# Replacements in a minibinder against an oyster C1q domain-containing protein

A tyrosine on a β-strand of the target, a C1q domain-containing protein from oysters (Ostreidae), lay where both helices of a 75-residue minibinder met its surface. All structures and changes in binding described here came from computation, not from measurement.

Target sequence: MDKSSHHAFTVGISSGNSDWAGDTLVFPTVIYSEGTGYNPSTGIFTAPTAGTYVFYVSVQSANRKYLWLDIVLNGSSKVRATAYYSSGSSVHINQTGTNLVILHLLTGDRVWVKRYAGVGYYSNNVPSTTFSGFKLN

Starting binder sequence: MAGMSFKQRILRRGLAAVKQNQANQARRAADDDDDDDDDEFDAEQRRKAREIARQAQRRFERALRLLREREREEQ

Structure prediction before any mutation:
């Protein structure tokens, strides 16, 4: 029996860089990985087997900045996570936005995180902006 | 504590993050003052963010239910 039902990953960003180039957000820090599929150099998950998968992203914005990220399948946006700033007197800290999607994938389908709007994510040596996925059995 | 799987633990952390974001949004609404650099564009973005957070909460709750059902069947 192949091990197609054991695909899971959590990846993150641990650099001090609060910006990135292009539309595809790359999560180079591997926090957990079982099976194959996510490429931390390109930021793209390629489904090794067909099935039902869960993906979610959690983003932390830089102070007084906002960030909207989409989880995309083959370039098509499916859900959006938002981290927006607050102008309230008690909130001068980074905000976290999180969202999740359940997708039916064919072998070779590609899933990644796309920047929809904003640029100011927060990052340090402990990842607070992360992308996770796993196959449902 | 119960033998919660890794997948359940990461989903629960995501759900907690959504709930914290919703609580932060409620505090900002209670503290709202029209004197700030608030404009019509920012207000619309905040409204969309609240709706997105409500949808995200429902998605995480559904994913947890589905995962728990699948893991129970494996036992």
């Amino acid at each position: 029996m192949d091990k197609s039902s054991h695909h899971a990953f959590t990846v993150g960003i641990s650099s001090g860089n609060s910006d990135w180039a292009g539309d595809t957000l790359v999560f180079p820090t591997v926090i957990y990985s079982e099976g194959t599929g996510y490429n931390p150099s390109t930021g793209i998950f390629t489904a090794p087997t067909a099935g039902t998968y869960v993906f979610y992203v959690s983003v932390q914005s830089a102070n007084r900045k906002y960030l909207w990220l989409d989880i995309v399948l083959n370039g098509s946006s499916k859900v959006r996570a938002t981290a927006y700033y607050s102008s309230g007197s008690s909130v001068h800290i980074n905000q976290t936005g999180t969202n999740l999607v359940i997708l039916h994938l064919l072998t070779g389908d590609r899933v990644w995180v796309k920047r929809y709007a904003g640029v100011g994510y927060y990052s340090n040596n402990v990842p607070s902006t992360t992308f996770s996925g796993f196959k449902l059995n | 504590m119960a033998g919660m799987s890794f997948k359940q633990r990461i989903l629960r952390r995501g759900l907690a993050a959504v709930k914290q974001n919703q609580a932060n949004q409620a505090r900002r609404a209670a503290d709202d003052d029209d004197d700030d650099d608030d404009d019509e564009f920012d207000a619309e973005q905040r409204r969309k963010a609240r709706e997105i957070a409500r949808q995200a909460q429902r998605r995480f709750e559904r994913a947890l239910r589905l995962l728990r059902e699948r893991e129970r069947e494996e036992q």

That tyrosine, Tyr56, belonged to a largely nonpolar surface that included Leu100 and Phe134. In each round, a script made replacements in the binder, and the variant was compared with the parent, the best design up to that point.

## Round 1: Q25N + D36S

Binder Gln25, in helix 1, rested against target Tyr84, while Asp36, in the loop between the helices, had no steady target contact. The pair was predicted to be tolerated without benefit, and the parent was kept. The shorter Asn25 only grazed Tyr84, Ser36 remained free, and binder Arg28 lost its packing against target Ser86, suggesting that these peripheral contacts contributed little.

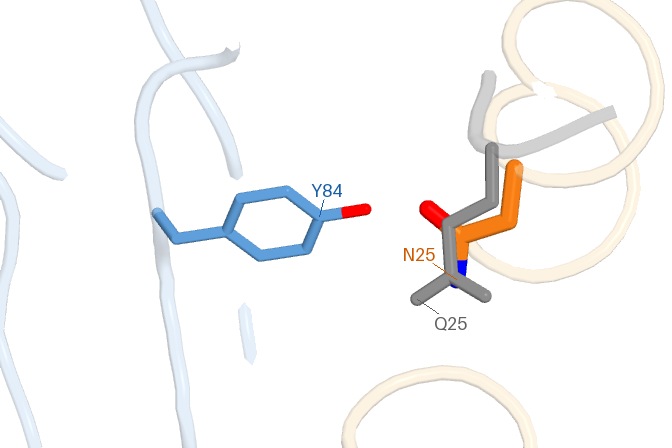
Q25N beside target Tyr84, with the old side chain in gray, the new one in orange and target residues in blue. Here and below, any dashes link polar atoms that lie close in one sampled model; only those that persist from model to model count as bonds in the text.

## Round 2: A17K + Q45M

Ala17 in helix 1 lightly touched target Thr96 and Thr98, and Gln45 in helix 2 lay against target Trp68. Predicted affinity was higher, and this variant became the parent. Met45 packed against both Trp68 and Tyr84, whereas Lys17 only brushed target Ser58 and Thr98. Binder Asp42 and Lys7 gained hydrogen bonds to target Tyr84 and the Ser5 backbone, respectively, although Arg28 and Ala49 lost packing. Flexible, nonpolar methionine plausibly suited the aromatic rings, but its effect was not separated from that of Lys17.

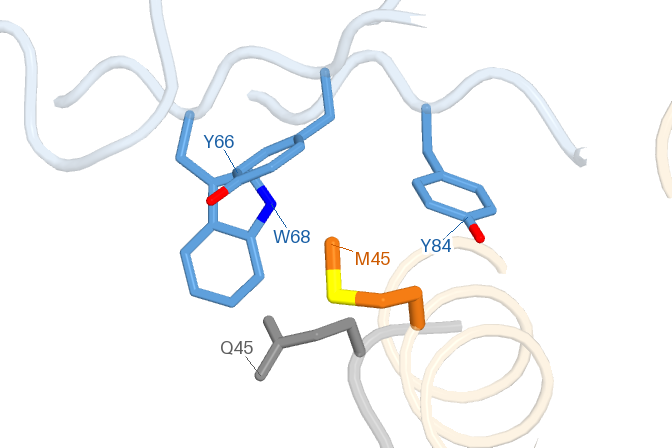
Q45M with target Tyr66, Trp68 and Tyr84.

## Round 3: K7L + R62N

Lys7 in helix 1 lay on target Phe134 and hydrogen-bonded to the backbone of Ser5 and Lys135. Arg62 in helix 2 skimmed target Ile102. Predicted binding was essentially unchanged, so the parent stayed. Leu7 kept the Phe134 contact without the hydrogen bonds, and Asn62 still skimmed Ile102. Binder Leu67 left Phe134, but new bonds from Arg70 to the target backbone at Lys135 and Leu136, and packing of Asn24 against target Ile93, may have compensated.

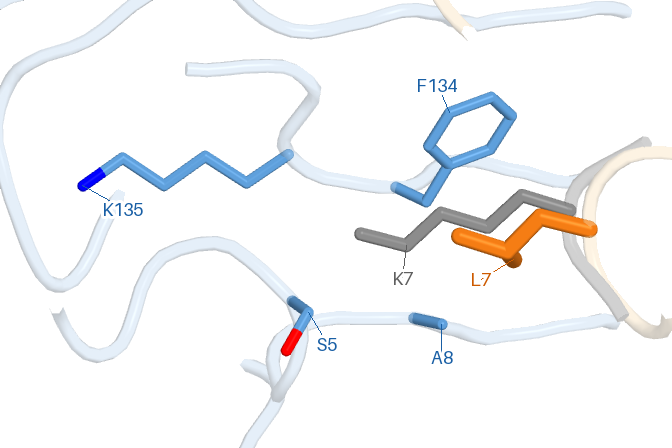
K7L with target Ser5, Ala8, Phe134 and Lys135.

## Round 4: L11R + R28V

In helix 1, Leu11 packed against target Tyr56 and Phe134, and Arg28 loosely touched a target stretch from Tyr85 to Gln95. The replacements were predicted to be severely damaging and were discarded. No reliable bound arrangement emerged. A charged arginine probably suited the aromatic surface poorly, although valine, which favors helices less than arginine does, may have added to the loss.

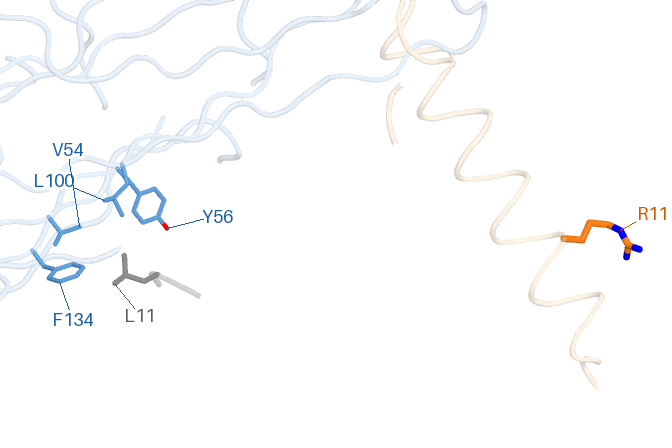
L11R laid onto the parent's pose, with target Val54, Tyr56, Leu100 and Phe134.

## Round 5: M45L + L67Y

Near opposite ends of helix 2, Met45 contacted target Trp68 and Tyr84, and Leu67 contacted target Phe134 and Leu136. By the model, the variant was far less likely to bind, and the parent was retained. Its placement on the target was uncertain. Tyrosine may have been too large at position 67, or branched leucine less adaptable than methionine at 45.

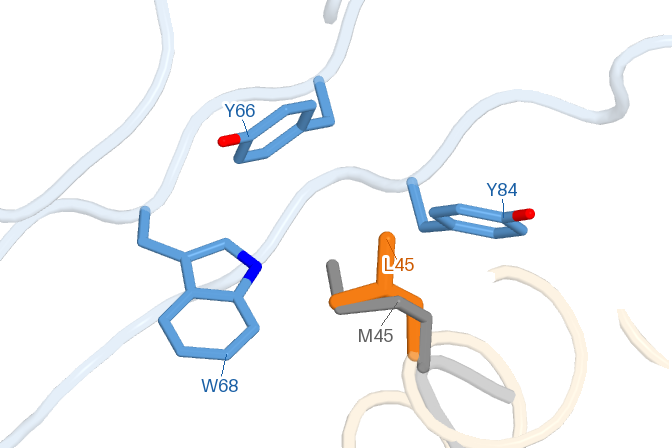
M45L with target Tyr66, Trp68 and Tyr84.

## Round 6: N21L + D33G

Asn21 in helix 1 packed against target Thr96 and hydrogen-bonded to its backbone, while Asp33 in the loop had no lasting contact. The pair was predicted to weaken binding and was not kept. Leu21 only grazed Thr96, and Gly33 remained free. Binder Ile52 gained packing against target Arg80, but Ile10 lost its backbone bond to target Tyr56, and Lys7 and Leu67 also lost contacts. Leucine's side chain cannot hydrogen-bond to a strand, a likely cause, although glycine may also have loosened the binder.

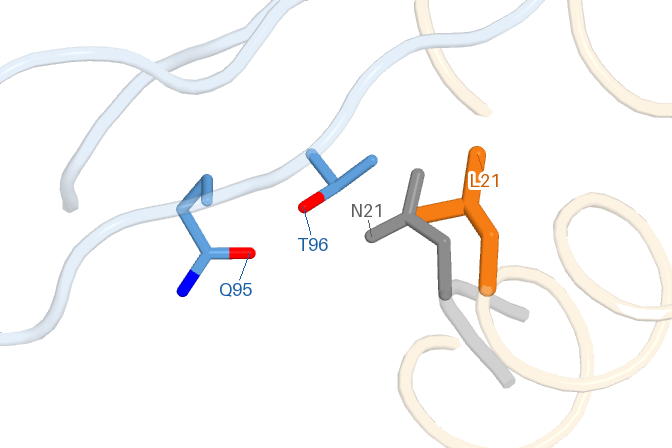
N21L with target Gln95 and Thr96.

## Round 7: R59Q + F60M

In helix 2, Arg59 lay against target Leu100, and Phe60 spanned target Tyr56, Thr98, Asn99 and Leu100. Predicted affinity was lower, leaving the parent in place. The complex could not be modelled with confidence. Methionine lacks the broad, rigid face of phenylalanine and glutamine is shorter than arginine, so either may have covered this surface less well.

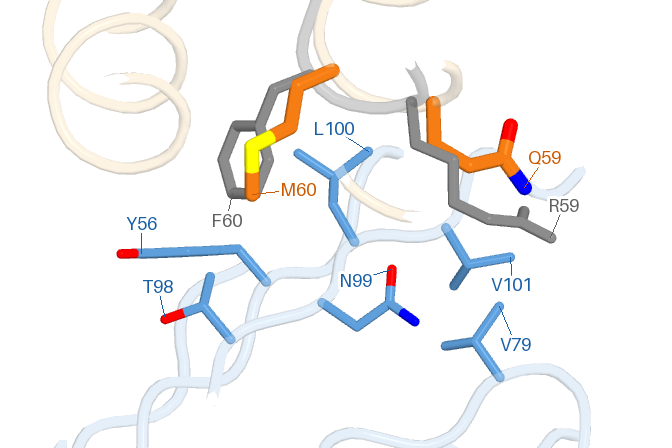
R59Q + F60M with target Tyr56, Val79 and Thr98 through Val101.

## Round 8: A49K + A56L

Both alanines were in helix 2, Ala49 just reaching target Thr82 and Ala56 sitting against target Asn99. Binding was predicted to weaken sharply, and neither replacement was carried forward. No dependable pose was obtained. The helix probably passed too close to the target for a large side chain at one or both positions.

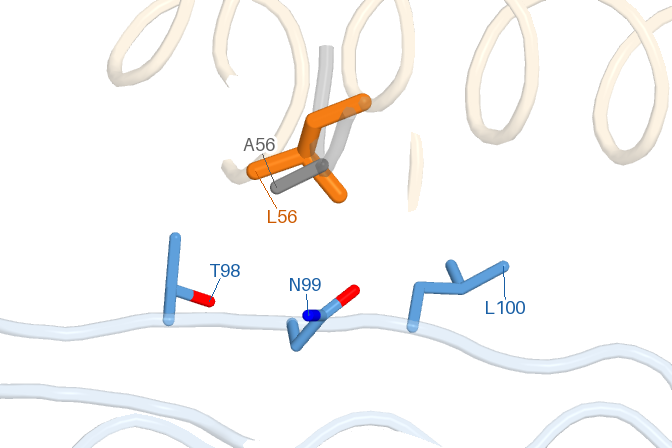
A56L with target Thr98, Asn99 and Leu100.

## Round 9: G14Y + L66N

Gly14 in helix 1 lightly contacted target Tyr56 and Thr98, and Leu66 in helix 2 rested on target Leu136. The model made this variant much less likely to bind, and it was set aside. It had no well-defined position on the target. A ring in place of glycine could have pushed helix 1 off the sheet, while asparagine would have given up a hydrophobic contact.

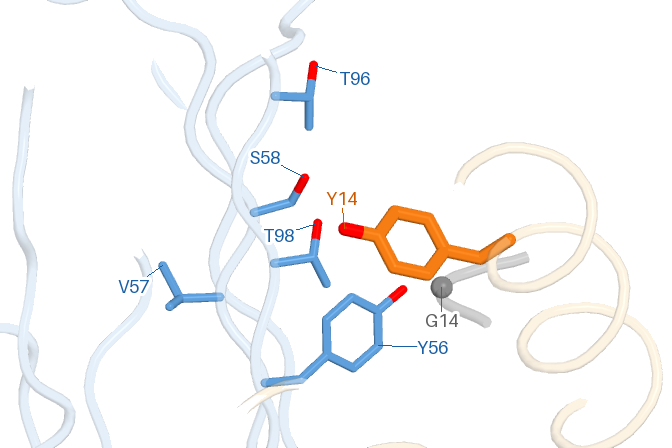
G14Y superimposed on the parent's pose, with target Tyr56, Val57, Ser58, Thr96 and Thr98.

## Round 10: F6V + D31E

At opposite ends of helix 1, Phe6 packed against target Tyr32 and Asp31 had no stable contact. The pair was predicted to be strongly advantageous, and the variant became the parent. Val6 still met Tyr32, and Glu31 brushed target Ser89 and Val91. Binder Gly14 gained a backbone hydrogen bond to target Tyr56, while Asn24 and Arg27 packed against target Ile93. The smaller valine may have let the helix settle, or glutamate, a better helix former than aspartate, may have steadied its end. Neither was tested alone.

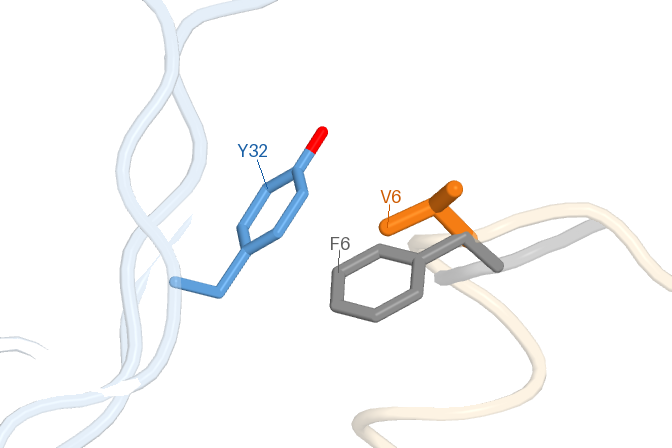
F6V beside target Tyr32.

## Round 11: D37L + A49S

Asp37 in the loop made no persistent contact, and Ala49 in helix 2 grazed target Thr82. Both replacements together were predicted to be tolerated, with no gain to displace the parent. Leu37 stayed clear of the target, and Ser49 lightly touched Thr82 and Tyr84, presumably being small enough to fit where alanine had.

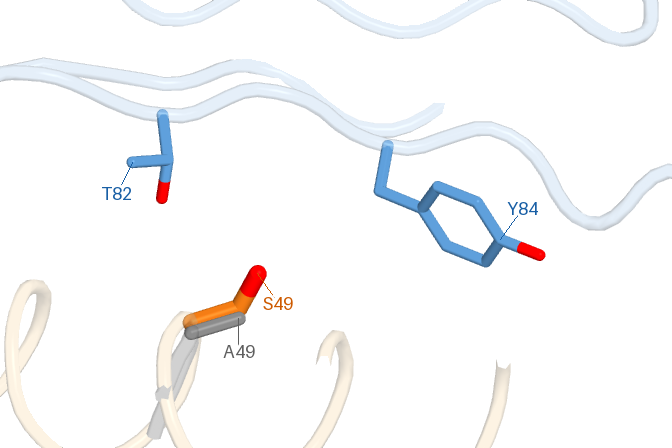
A49S with target Thr82 and Tyr84.

## Round 12: F60L + R62N

In helix 2, Phe60 covered target Tyr56, Thr98 and Leu100, while Arg62 only approached target Ile102. Predicted affinity was much lower, and the variant was dropped. The model could not place it reliably. Because R62N had been tolerated in round 3, albeit in another background, loss of the phenylalanine ring was the likelier cause, consistent with round 7.

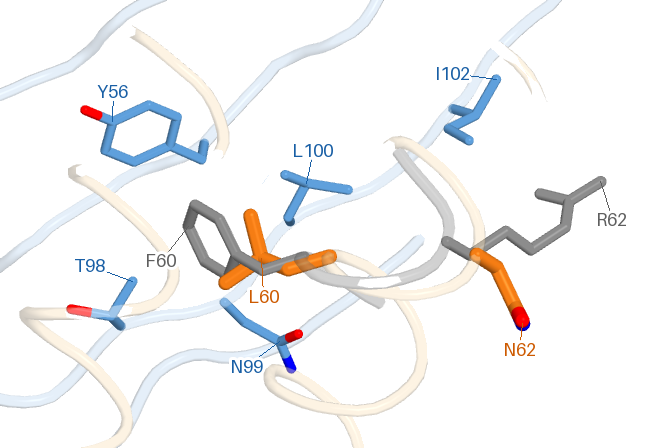
F60L + R62N with target Tyr56, Thr98, Asn99, Leu100 and Ile102.

## Round 13: N24D + A49S

Asn24 in helix 1 lay against target Ile93, and Ala49 in helix 2 skimmed target Thr82. The variant was about as likely to bind as the parent, by the model, and was not adopted. Asp24 only brushed Ile93 and Gln95, Ser49 brushed Thr82 and Tyr84, and binder Arg27 lost its packing against Ile93. Close contact with that target loop therefore appeared dispensable.

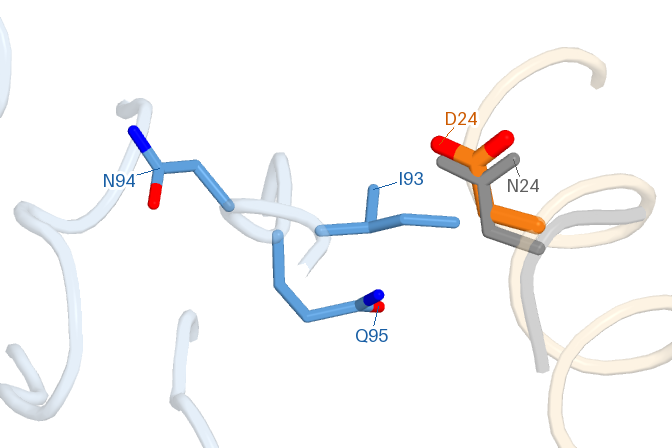
N24D with target Ile93, Asn94 and Gln95.

## Round 14: I10P + F41Y

Ile10 in helix 1 packed against target Tyr56 and hydrogen-bonded to it through its own backbone. Phe41 in helix 2 had no steady target contact. The pair was predicted to be highly damaging, and the parent stood. No credible complex resulted. Proline, lacking a backbone amide hydrogen, probably distorted the helix beside Tyr56, while the conservative F41Y seemed a less likely cause.

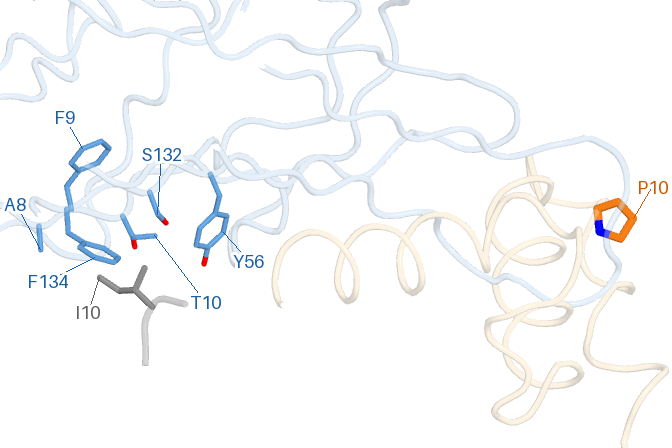
I10P placed on the parent's pose, with target Ala8, Phe9, Thr10, Tyr56, Ser132 and Phe134.

## Round 15: K48D + R59I

In helix 2, Lys48 grazed target Trp68, while Arg59 packed against target Leu100 and hydrogen-bonded to its backbone. The replacements were predicted to weaken binding greatly and were not retained. Asp48 lost contact, and Ile59 packed against Leu100 and Ile102 without the hydrogen bond. Binder Met45 and Ile52 gained packing against target Tyr66 and Arg80, but Gly14, Ala63 and Leu67 lost contacts with target Tyr56, Leu100 and Phe134, respectively. Added peripheral packing apparently could not offset a loosened core, for which either replacement may have been responsible.

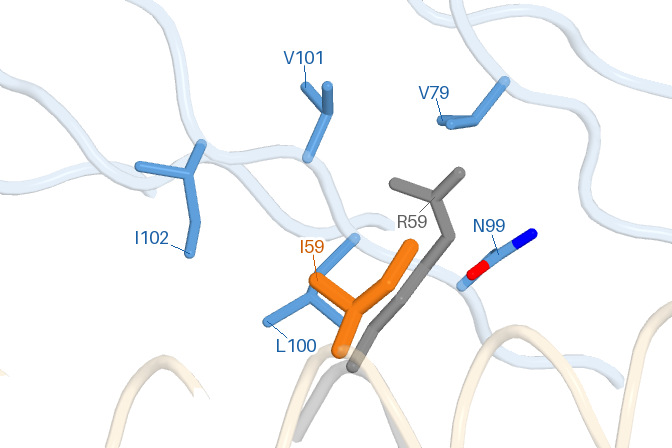
R59I with target Val79 and Asn99 through Ile102.

## Round 16: I10M + D34R

Ile10 in helix 1 met target Tyr56 with both side chain and backbone, whereas Asp34 in the loop had no regular contact. Predicted affinity was about the same, and the parent was kept. Met10 preserved the backbone bond but packed against target Phe134, while binder Leu11 took up packing against Tyr56. Arg34 stayed free, Gly14 lost its bond to Tyr56, and Arg27 left target Ile93. The nonpolar side chains seemed able to share the aromatic surface in more than one way.

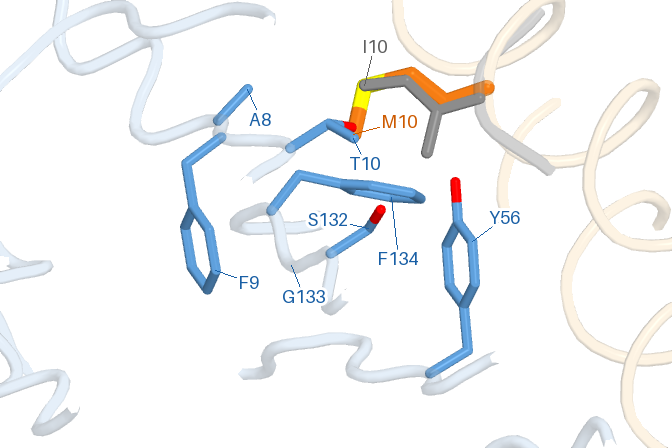
I10M with target Ala8, Phe9, Thr10, Tyr56, Ser132, Gly133 and Phe134.

## Round 17: Q25N + A49S

Gln25 in helix 1 no longer had a steady target contact, and Ala49 in helix 2 just reached target Thr82. No appreciable change in binding was predicted, so the parent remained. Asn25 was likewise free and Ser49 kept the light contact, in keeping with earlier tolerance of both replacements.

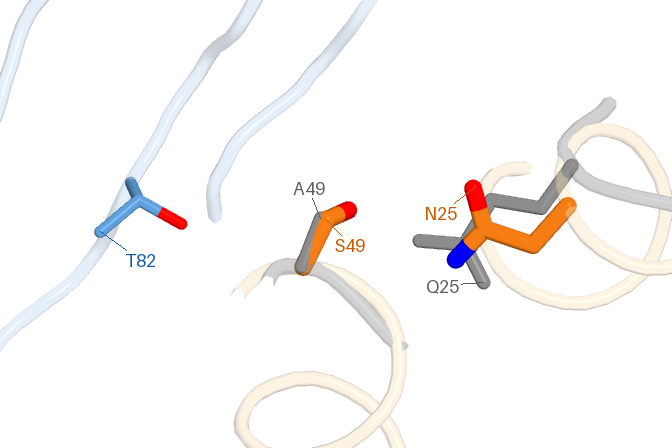
Q25N + A49S, with target Thr82.

## Round 18: I10Y + K17Q

In helix 1, Ile10 packed against and hydrogen-bonded to target Tyr56, and Lys17 bonded to the backbone of target Ser128. Predicted affinity fell steeply, and the variant was discarded. Tyr10 only grazed target Thr10, Tyr32 and Tyr56, and both Tyr10 and Gly14 lacked the backbone bonds to Tyr56. Gln17 instead bonded to target Ser58 and Thr98 and packed against Thr96. Binder Leu11, Met45 and Phe60 gained packing, while Asn24 and Arg27 left target Ile93. Since methionine had been tolerated at position 10, the rigid ring may have held the helix away, though K17Q could have contributed.

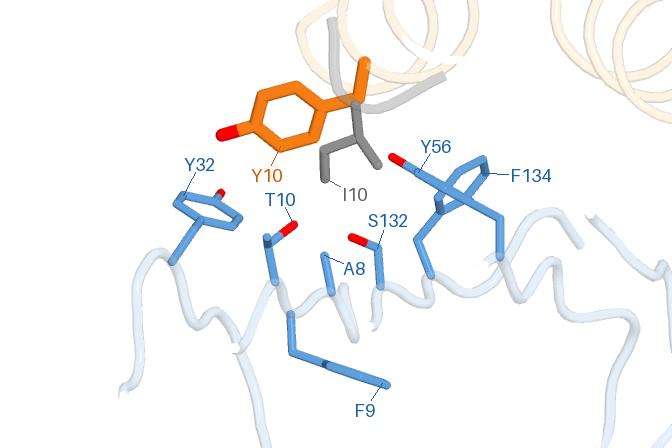
I10Y with target Ala8, Phe9, Thr10, Tyr32, Tyr56, Ser132 and Phe134.

## Round 19: R59P + L66H

In helix 2, Arg59 lay along target Leu100 and bonded to its backbone, and Leu66 contacted target Leu136. The model judged binding far less likely, and the parent was retained. The bound arrangement was unresolved. Proline probably disrupted the helix as well as removing arginine's contacts, and histidine may have been too polar a partner for Leu136.

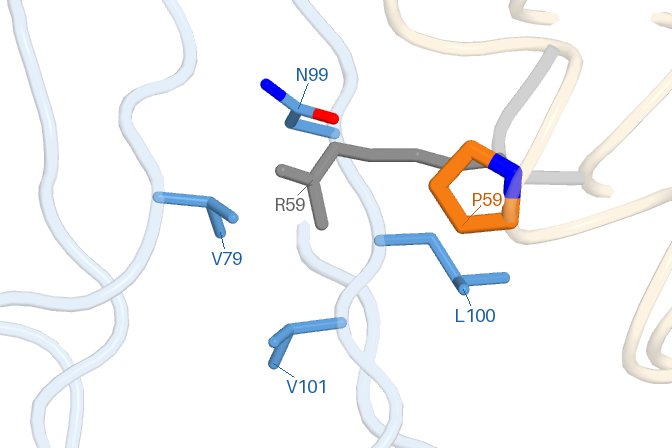
R59P with target Val79, Asn99, Leu100 and Val101.

## The final design and what the target favors

The best design came from round 10 and carried F6V + A17K + D31E + Q45M. It was predicted to bind much more strongly than the starting design, with a confidently modelled interface.

Final binder sequence: MAGMSVKQRILRRGLAKVKQNQANQARRAAEDDDDDDDDEFDAEMRRKAREIARQAQRRFERALRLLREREREEQ

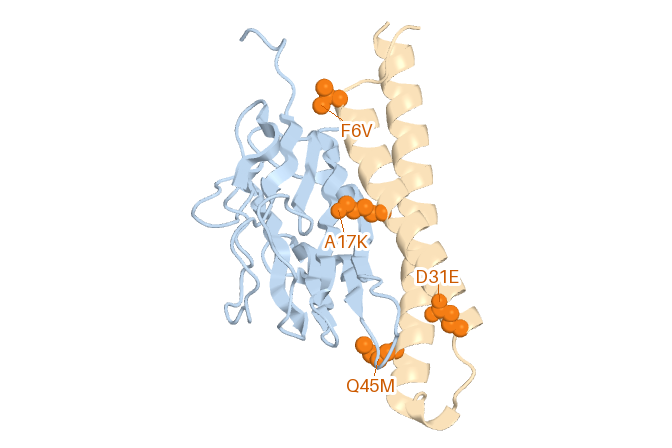
The final complex, with the target in pale blue, the binder in pale orange and side chains differing from the start as orange spheres.

Because replacements came in pairs, preferences at individual positions remain inferences. The predictions favored nonpolar cover for target Tyr56, Leu100, Phe134 and Leu136: isoleucine or methionine at binder position 10, phenylalanine at 60, and leucine at 11, 66 and 67. Small residues were favored where the helices ran close to the sheet, namely glycine at 14, alanine at 56, and alanine or serine at 49. Polar side chains able to reach the target backbone accompanied the best predictions, notably binder Asn21 at Thr96 and Arg59 at Leu100. Met45 against target Trp68 and Tyr84 arrived together with Lys17, and Val6 against target Tyr32 together with Glu31, so each pair is best kept intact.

Binder positions 7, 24, 25 and 62 and loop positions 34, 36 and 37 accepted the changes tried without predicted gain. The predictions argued against proline within the helices, charge at position 11, tyrosine at 10 or 67, bulk at the close-fitting positions, and giving up the ring of Phe60 or the reach of Arg59.